Side-chain substitutions in a nanobody against a Brevundimonas DUF7684 protein

The starting design is a 114-residue nanobody that sits across a helix, a loop and a strand of its target, a DUF7684 family protein from Brevundimonas. The structures and binding effects described here may be plausible, but they are computed predictions, not measurements.

Target sequence: MKVSYLHLPAGGEVPAVGPNEPFKAIVVAEQAVDQDWRAAVSRWLVSTGCLYMMAWGVECASWDDSVDWACLHARDFADLADYENLVMTTWHEQEALAEAFWFAGHCAHHPAVALNTTLIVHISSDERREELLRLYDEAQRD

Starting nanobody: QVQLVETGGGLVQPGGSLRLSCTASGFTFSKKMMTWYRQAPGKQRELVAVIDSRGTETNYTDSVRGRFTISRDNTKNMVYLQMNSLKPEDTAVYYCNVFSSLSWGQGTQVTVSS

The two are predicted to dock like this:
Amino acid sequence: MKVSYLHLPAGGEVPAVGPNEPFKAIVVAEQAVDQDWRAAVSRWLVSTGCLYMMAWGVECASWDDSVDWACLHARDFADLADYENLVMTTWHEQEALAEAFWFAGHCAHHPAVALNTTLIVHISSDERREELLRLYDEAQRD
Amino acid sequence: QVQLVETGGGLVQPGGSLRLSCTASGFTFSKKMMTWYRQAPGKQRELVAVIDSRGTETNYTDSVRGRFTISRDNTKNMVYLQMNSLKPEDTAVYYCNVFSSLSWGQGTQVTVSS
Repeated sequence: MKVSYLHLPAGGEVPAVGPNEPFKAIVVAEQAVDQDWRAAVSRWLVSTGCLYMMAWGVECASWDDSVDWACLHARDFADLADYENLVMTTWHEQEALAEAFWFAGHCAHHPAVALNTTLIVHISSDERREELLRLYDEAQRD
Repeated sequence: QVQLVETGGGLVQPGGSLRLSCTASGFTFSKKMMTWYRQAPGKQRELVAVIDSRGTETNYTDSVRGRFTISRDNTKNMVYLQMNSLKPEDTAVYYCNVFSSLSWGQGTQVTVSS
């Protein structure tokens, strides 16, 4: 299992590339964001191979919905019978970030594809790579 | 386990209306995008309408836009499809679902025939 961290300030430039394989994403949202920017990030996640997105934090339900919309638009409505390429989404309200991280490591399984890479997408003004990676690791140990 | 029960189908003349209902259980309904699909004889199941978890954004396949309305009631765990100006090509079994779910209900038959 590989875990990486992306700092993405609200309204910042959306990356051009992502992980080289299908992946899980944990959107750790600490800033409110514009709807169109959220949609752009969501399209980036889907187009680069995200098959499971877990949202925690500010407007996490809106992140969940945004990724579902991105999936619908990317997959042409006429070909929705292929569940192997659908993106699973959850959102984690009123729980600690460590609980969402535990869920990501133990419960977030795609029904058709093994997901061995996790990307933490940190929507925040300040980068906190080492802190979030440590918290993720600690959450797996109980 | 996701469980979905569709009701409200029937036989109707072209130009008529029907309202489909779906009761959903086995997941946190208010947190999930809900969908209506349909499957006509000999065709693949196709997406008809979607509604986000809060009921604030919707979308439709082009062939039903302006005629069908999806809605939801998160206090009752229900999703609805109001179908107006029905055409023979709307004849199908209609299914509701949680977006990305592999579980399906029995569906409800809609037949539009003169």

Residues are numbered sequentially along each chain, not by an antibody scheme. The nanobody's M33, V50, E57, N59 and F99 cover a helical surface formed mainly by the target's D68, W69 and L72. Nearby, the binder's D52 and S53 meet target D65, and its R54 hydrogen-bonds to target S62. In CDR1, K31 and K32 hydrogen-bond to the target's strand backbone at W91 and T89. The target's loop receives framework residues Y37 and L47, at L80 and F77, and CDR3 residues S100 and L102, at L86 and Y83.

Each mutant is built on, and compared with, the template: the best design so far, initially the starting one. All substitutions are in the nanobody.

When S101A and L102I are assessed together, the mutant is predicted to perform like the template. CDR3 position 101 only grazes target Y83, whether as serine or alanine, and isoleucine at 102 rests against that ring as leucine does. Losing a little-used hydroxyl and moving a branch point apparently change little, and neither substitution is kept.

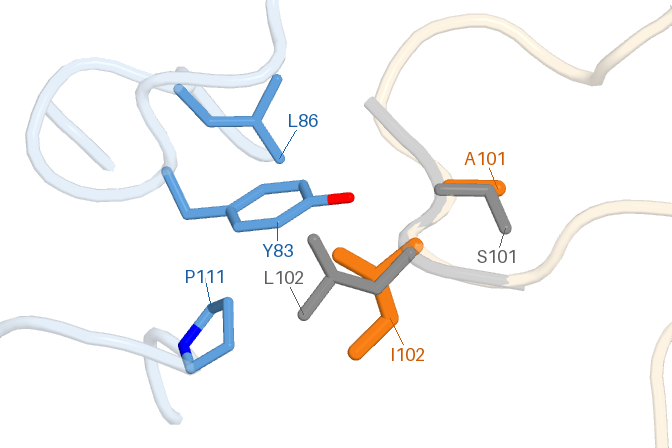
S101A and L102I near target Y83, L86 and P111, with old side chains in gray, new ones in orange and target residues in blue. Here and below, any dashes link polar atoms that lie close in one sampled model; a bond that most other predictions lack is treated as absent in the text.

For the E57Q and T58A mutant, in CDR2, the modelled interface binds no differently. Glutamine preserves both the hydrogen bond and the packing that glutamate makes with target W69, which suggests that this contact does not need a negative charge. Position 58 hardly reaches W69 in either form. The template stands.

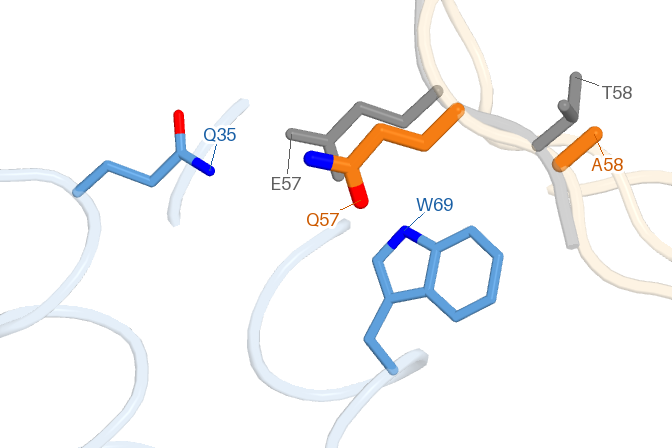
E57Q and T58A with target Q35 and W69.

Should the binder carry S100D and L102F, its predicted affinity holds steady. Aspartate keeps the contact with target L86 and adds M88, while phenylalanine extends from Y83 to L86 and P111. More contact is not necessarily better contact: the cost of placing a charge against nonpolar side chains may offset any gain. The pair is set aside.

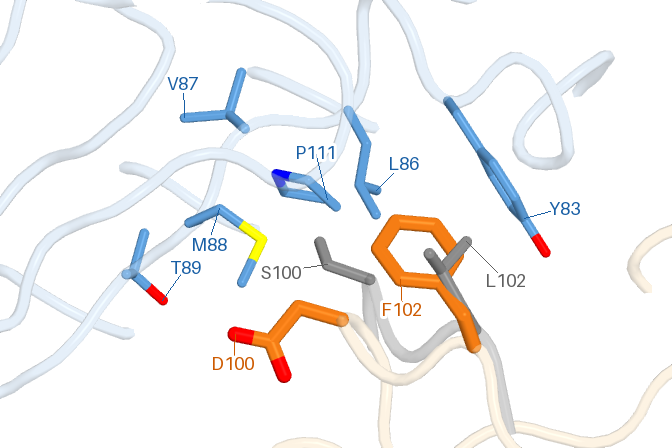
S100D and L102F with target Y83, L86, V87, M88, T89 and P111.

For L102I alone, the prediction in brief is no change in binding. Both isomers lie against target Y83 and offer it a similar hydrocarbon surface, so in this template the branching seems unimportant. Leucine stays.

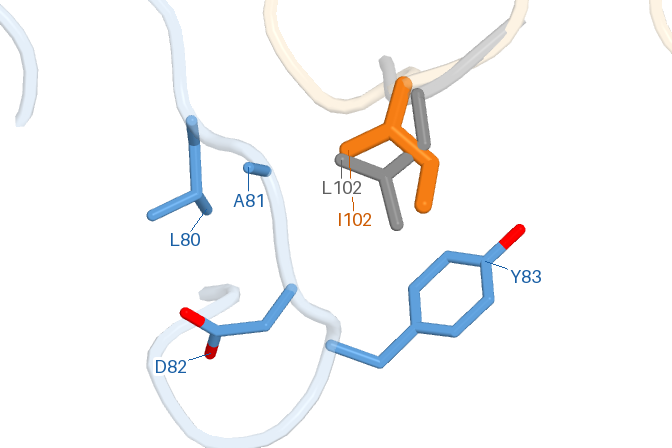
L102I near target L80, A81, D82 and Y83, with the old binder overlaid on the new pose.

With F99N and S100Q, we expect binding to be stronger than the template's. The contacts at these CDR3 positions do not explain why. Phenylalanine lies against target D68, C71 and L72, whereas asparagine only brushes D68, L72 and R75. Glutamine at 100 likewise trades serine's packing against L86 for glancing contacts with D68, L86 and V87. Elsewhere, the binder's Y37 gains contact with target D79, so removing the bulky ring may let the framework settle against the loop. Neither substitution can be credited alone, and both enter the template.

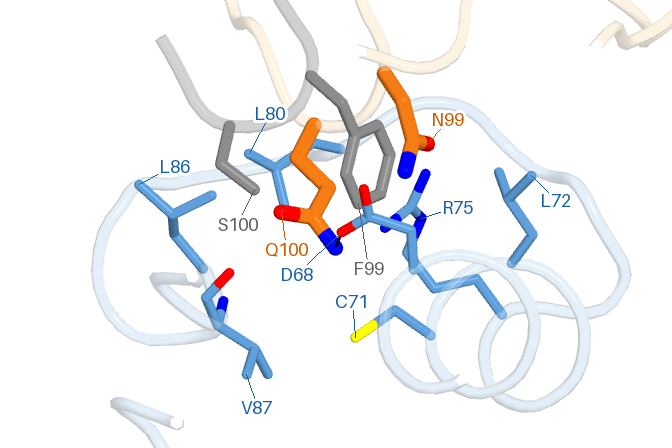
F99N and S100Q with target D68, C71, L72, R75, L80, L86 and V87.

Assessed with R54N and E57S, the binder is predicted to fall far short of the template. In the template, R54 hydrogen-bonds to target S62, while E57 hydrogen-bonds to target Q35 and leans on W69. The mutant cannot be placed reliably on the target, so its contacts are unknown. Both new side chains are shorter and may fail to reach these partners. The pair is dropped.

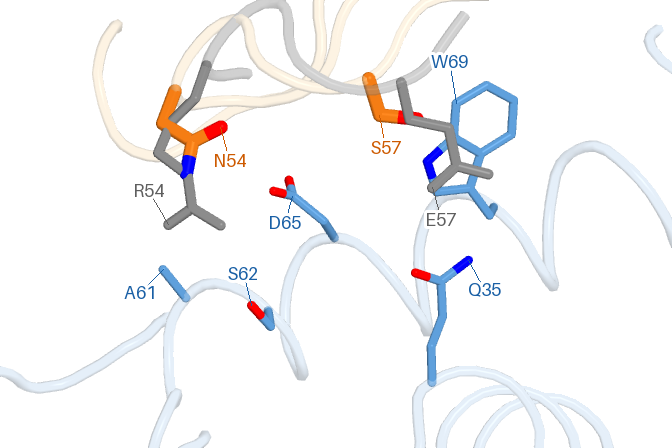
R54N and E57S with target Q35, A61, S62, D65 and W69.

For the R54Y and L102G mutant, the computed interface binds worse. Tyrosine gives up the hydrogen bond to target S62 and merely skims Q35. Glycine has no side chain to replace leucine's contacts, by now with target L80, D82 and Y83. The nanobody moves, gaining contacts on the helix but losing those of K31 with target W91 and Y37 with target D79. Either substitution could be responsible, and neither is kept.

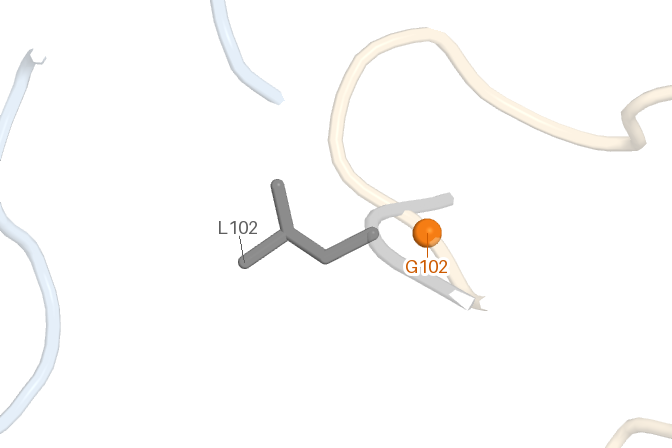
L102G with the old binder overlaid on the new pose and no target residue near enough to draw.

If the binder carries S53G, its affinity is expected to fall. This CDR2 serine hydrogen-bonds to target D65, whereas glycine makes no lasting contact. Again the nanobody repositions, drawing M33 toward the helix and losing its contacts from K31 to target W91 and from Y37 to target D79. The hydroxyl may help fix the binding orientation, or glycine may make CDR2 too flexible. Serine is retained.

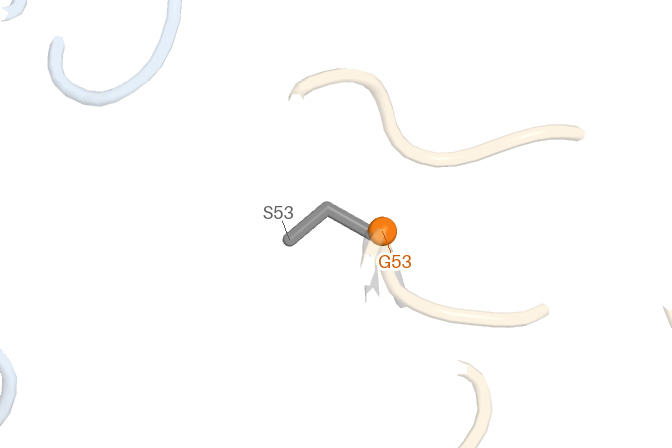
S53G with the old binder overlaid on the new pose and no target residue near enough to draw.

The short verdict on K32N and E57L is a prediction of much worse binding. K32 has only a marginal contact with target T89 in this template, while E57 engages target Q35 and W69. No dependable binding arrangement emerges for the mutant. Leucine cannot make the hydrogen bond that glutamate or glutamine can, which is a possible cause, although K32N may contribute. The template is unchanged.

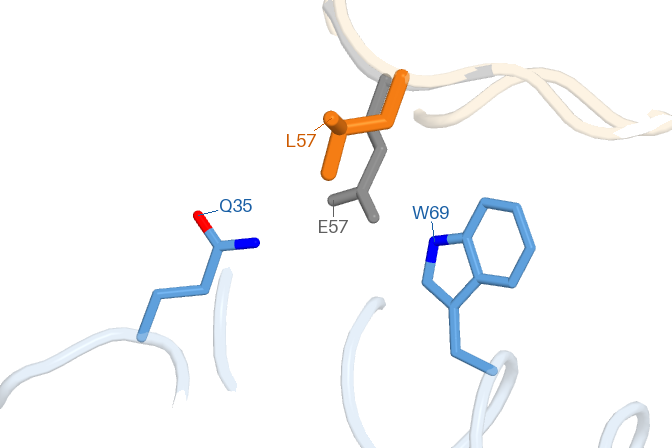
E57L with target Q35 and W69.

For N99L, we expect binding far stronger than the template's. Where asparagine only brushes the helix, leucine fits against target D68 and L72, and a backbone hydrogen bond forms with R75. The binder's K31 and Y37 also gain hydrogen bonds to the target backbone at W91 and A78. Leucine probably supplies the nonpolar surface that asparagine lacks without the bulk of the original phenylalanine. L99 joins the template.

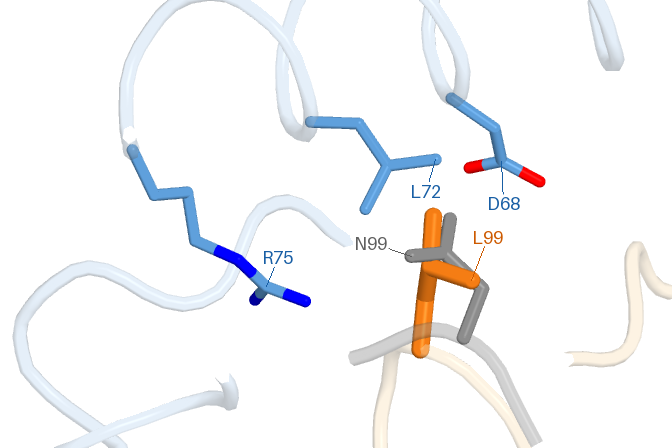
N99L with target D68, L72 and R75.

On assessment of V50M, the binder is predicted to underperform the template by a wide margin. Methionine retains this CDR2 valine's contacts with target W69 and L72 and reaches F77 as well, while the binder's E57 gains a hydrogen bond to target Q35. These contacts do not account for the loss. A long, flexible side chain may simply fit less well here than a compact one. Valine remains.

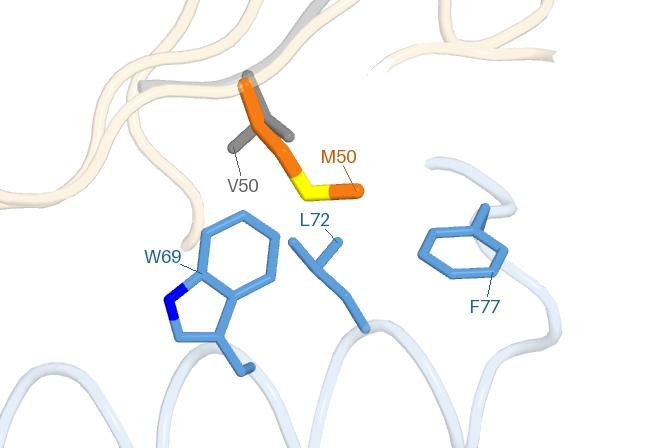
V50M with target W69, L72 and F77.

With K31R and M33F in CDR1, the modelled interface binds less well. Arginine reproduces lysine's packing and backbone hydrogen bond at target W91. Phenylalanine covers more of the helix than methionine, adding D65 and L72 to D68 and W69. However, the binder's Y37 loses its hydrogen bonds to the target backbone at F77 and A78, so coverage of the helix may come at the loop's expense. The two effects cannot be separated, and the pair is not adopted.

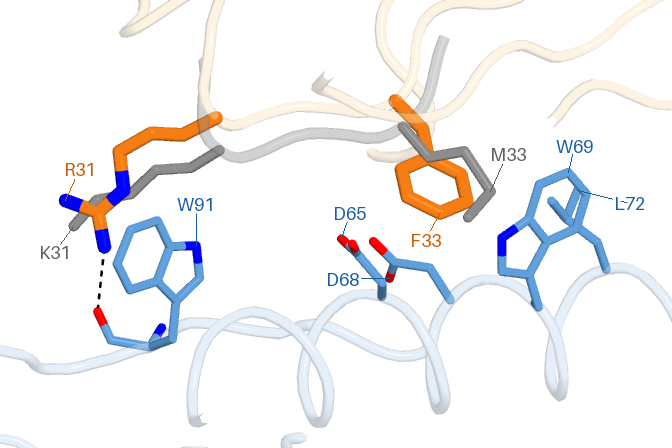
K31R and M33F with target D65, D68, W69, L72 and W91.

Should the binder carry L102F, its predicted affinity falls sharply. Leucine now nestles against target L80, A81, D82 and Y83, but phenylalanine holds only L80 and Y83. The binder's K31 and Y37 also lose hydrogen bonds to the target backbone. The same substitution was tolerated alongside S100D in the starting design, which suggests that a ring becomes harder to accommodate once the loop fits closely. Leucine is kept.

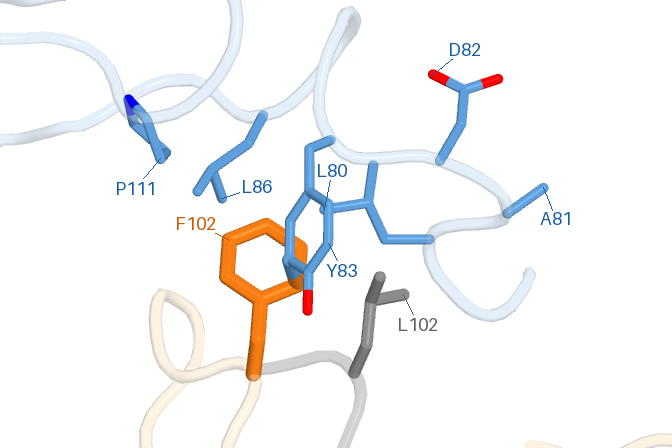
L102F with target L80, A81, D82, Y83, L86 and P111.

In short, M33F with D52N is predicted to bind better. Phenylalanine again spans target D65, D68, W69 and L72. At 52, an aspartate lying close to the equally negative target D65 becomes a neutral amide that hydrogen-bonds to it. The binder's R54 gains a salt bridge to D65, although S53 loses its hydrogen bonds there and E57 now lies near that like charge. Since M33F fared worse with K31R, relief of repulsion at 52 is an attractive explanation, but neither substitution is tested alone. Both are carried forward.

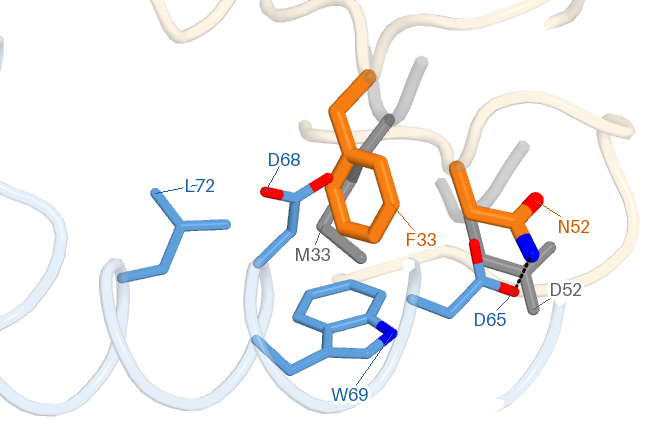
M33F and D52N with target D65, D68, W69 and L72.

For V50M with N52V, we expect much weaker binding than the template's. Methionine once more extends from target W69 to F77. Valine at 52 touches target D65 but cannot hydrogen-bond to it, and the binder's Y37 loses its bonds to the target backbone at F77 and A78. V50M was already strongly unfavorable by itself, so the cost of N52V is uncertain. Neither is retained.

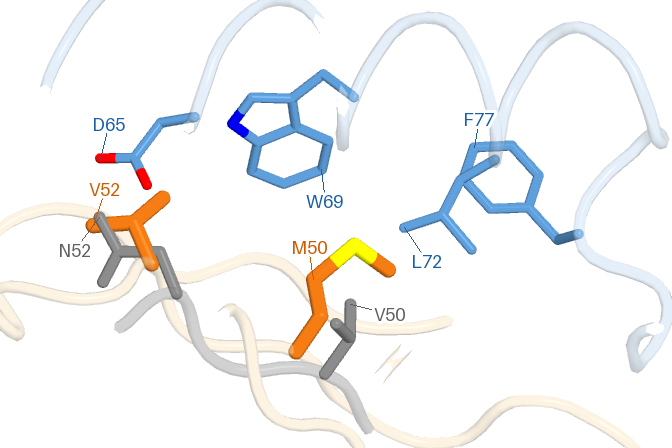
V50M and N52V with target D65, W69, L72 and F77.

Assessed with F33E, the binder is predicted to perform far below the template. Phenylalanine covers target D65, D68, W69 and L72, whereas the glutamate mutant finds no convincing position on the target. The substitution removes a nonpolar surface and would put a negative charge beside the target's aspartates, both plausible penalties. F33 stays.

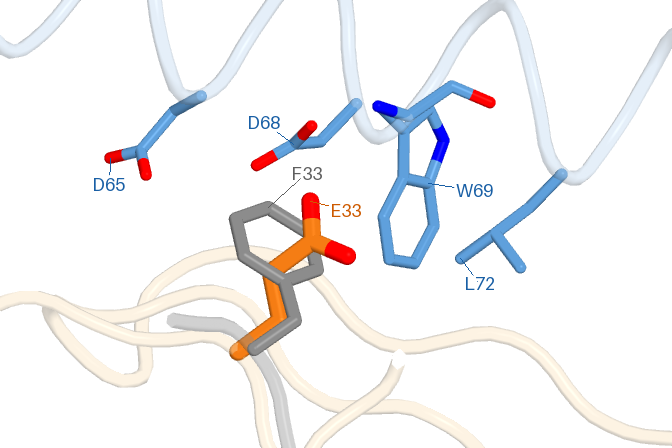
F33E with target D65, D68, W69 and L72.

For the N59I and L102Y mutant, the computed interface binds worse. Isoleucine in CDR2 keeps asparagine's contact with target W69 and adds F77. With tyrosine at 102, the contact with target L80 and the backbone hydrogen bond to Y83 disappear, and the binder's Y37 loses its bonds to the target backbone at A78 and D79. The resemblance to L102F points toward the ring, though N59I cannot be cleared. The template stands.

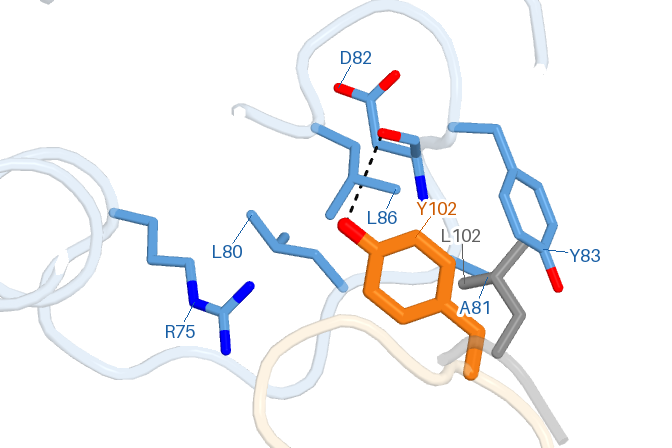
L102Y with target R75, L80, A81, D82, Y83 and L86.

If the binder carries F33W, its affinity is predicted to drop steeply. Tryptophan keeps all of phenylalanine's partners and adds hydrogen bonds to target D65 and D68. Yet the binder's Y37 loses its contact with target A78 and its bonds to the backbone at F77 and A78. The larger ring may hold the nanobody at an angle that suits the helix but not the loop. Phenylalanine is retained.

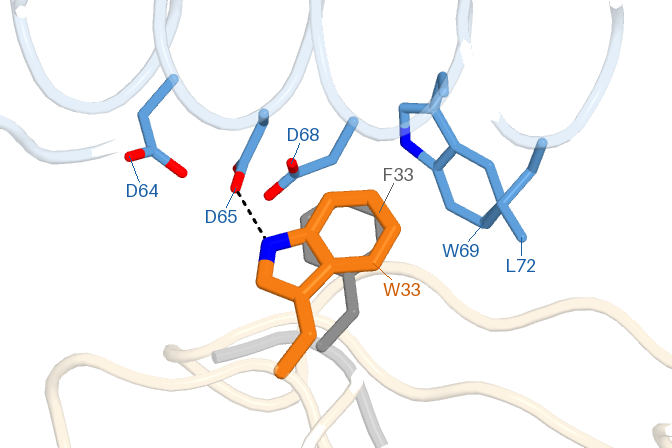
F33W with target D64, D65, D68, W69 and L72.

The best design overall carries M33F, D52N, F99L and S100Q. It is predicted to bind far better than the starting nanobody, and its interface is modelled with confidence.

Final nanobody: QVQLVETGGGLVQPGGSLRLSCTASGFTFSKKFMTWYRQAPGKQRELVAVINSRGTETNYTDSVRGRFTISRDNTKNMVYLQMNSLKPEDTAVYYCNVLQSLSWGQGTQVTVSS

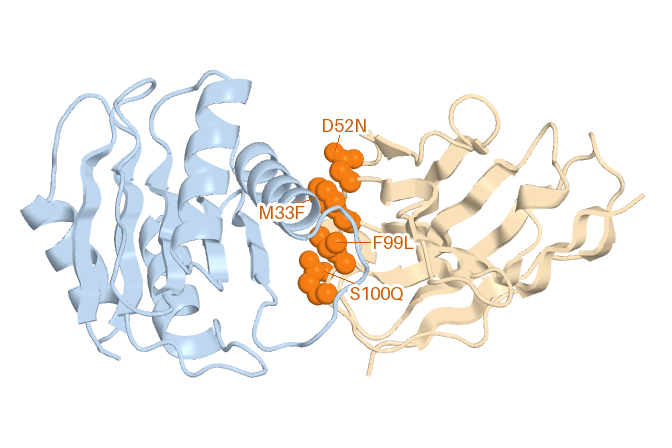
The whole final complex, with the target in pale blue, the binder in pale orange and side chains that differ from the start as orange spheres.

The predictions favor a binder that covers the target's helix while staying close to its loop. Over target D68, W69 and L72, they favor nonpolar side chains of the right size: phenylalanine at 33, valine at 50 and leucine at 99. Around target D65, they favor hydrogen-bond donors and positive charge, supplied by N52 and R54, and they prefer serine to glycine at 53. Position 57 appears to suit a long polar side chain beside target W69, while K31 holds the strand at target W91.

At the loop, the favored arrangement has the binder's L102 against target L80 through Y83, its R45 in a salt bridge with target D79, and its Y37 hydrogen-bonded to the target backbone from F77 to D79. The substitutions to avoid are glutamate or tryptophan at 33, methionine at 50 and, once the loop fits closely, an aromatic ring at 102. Several mutants add contacts locally yet are predicted to bind worse as Y37 loses its hold, so added bulk is best judged by its effect on the whole interface.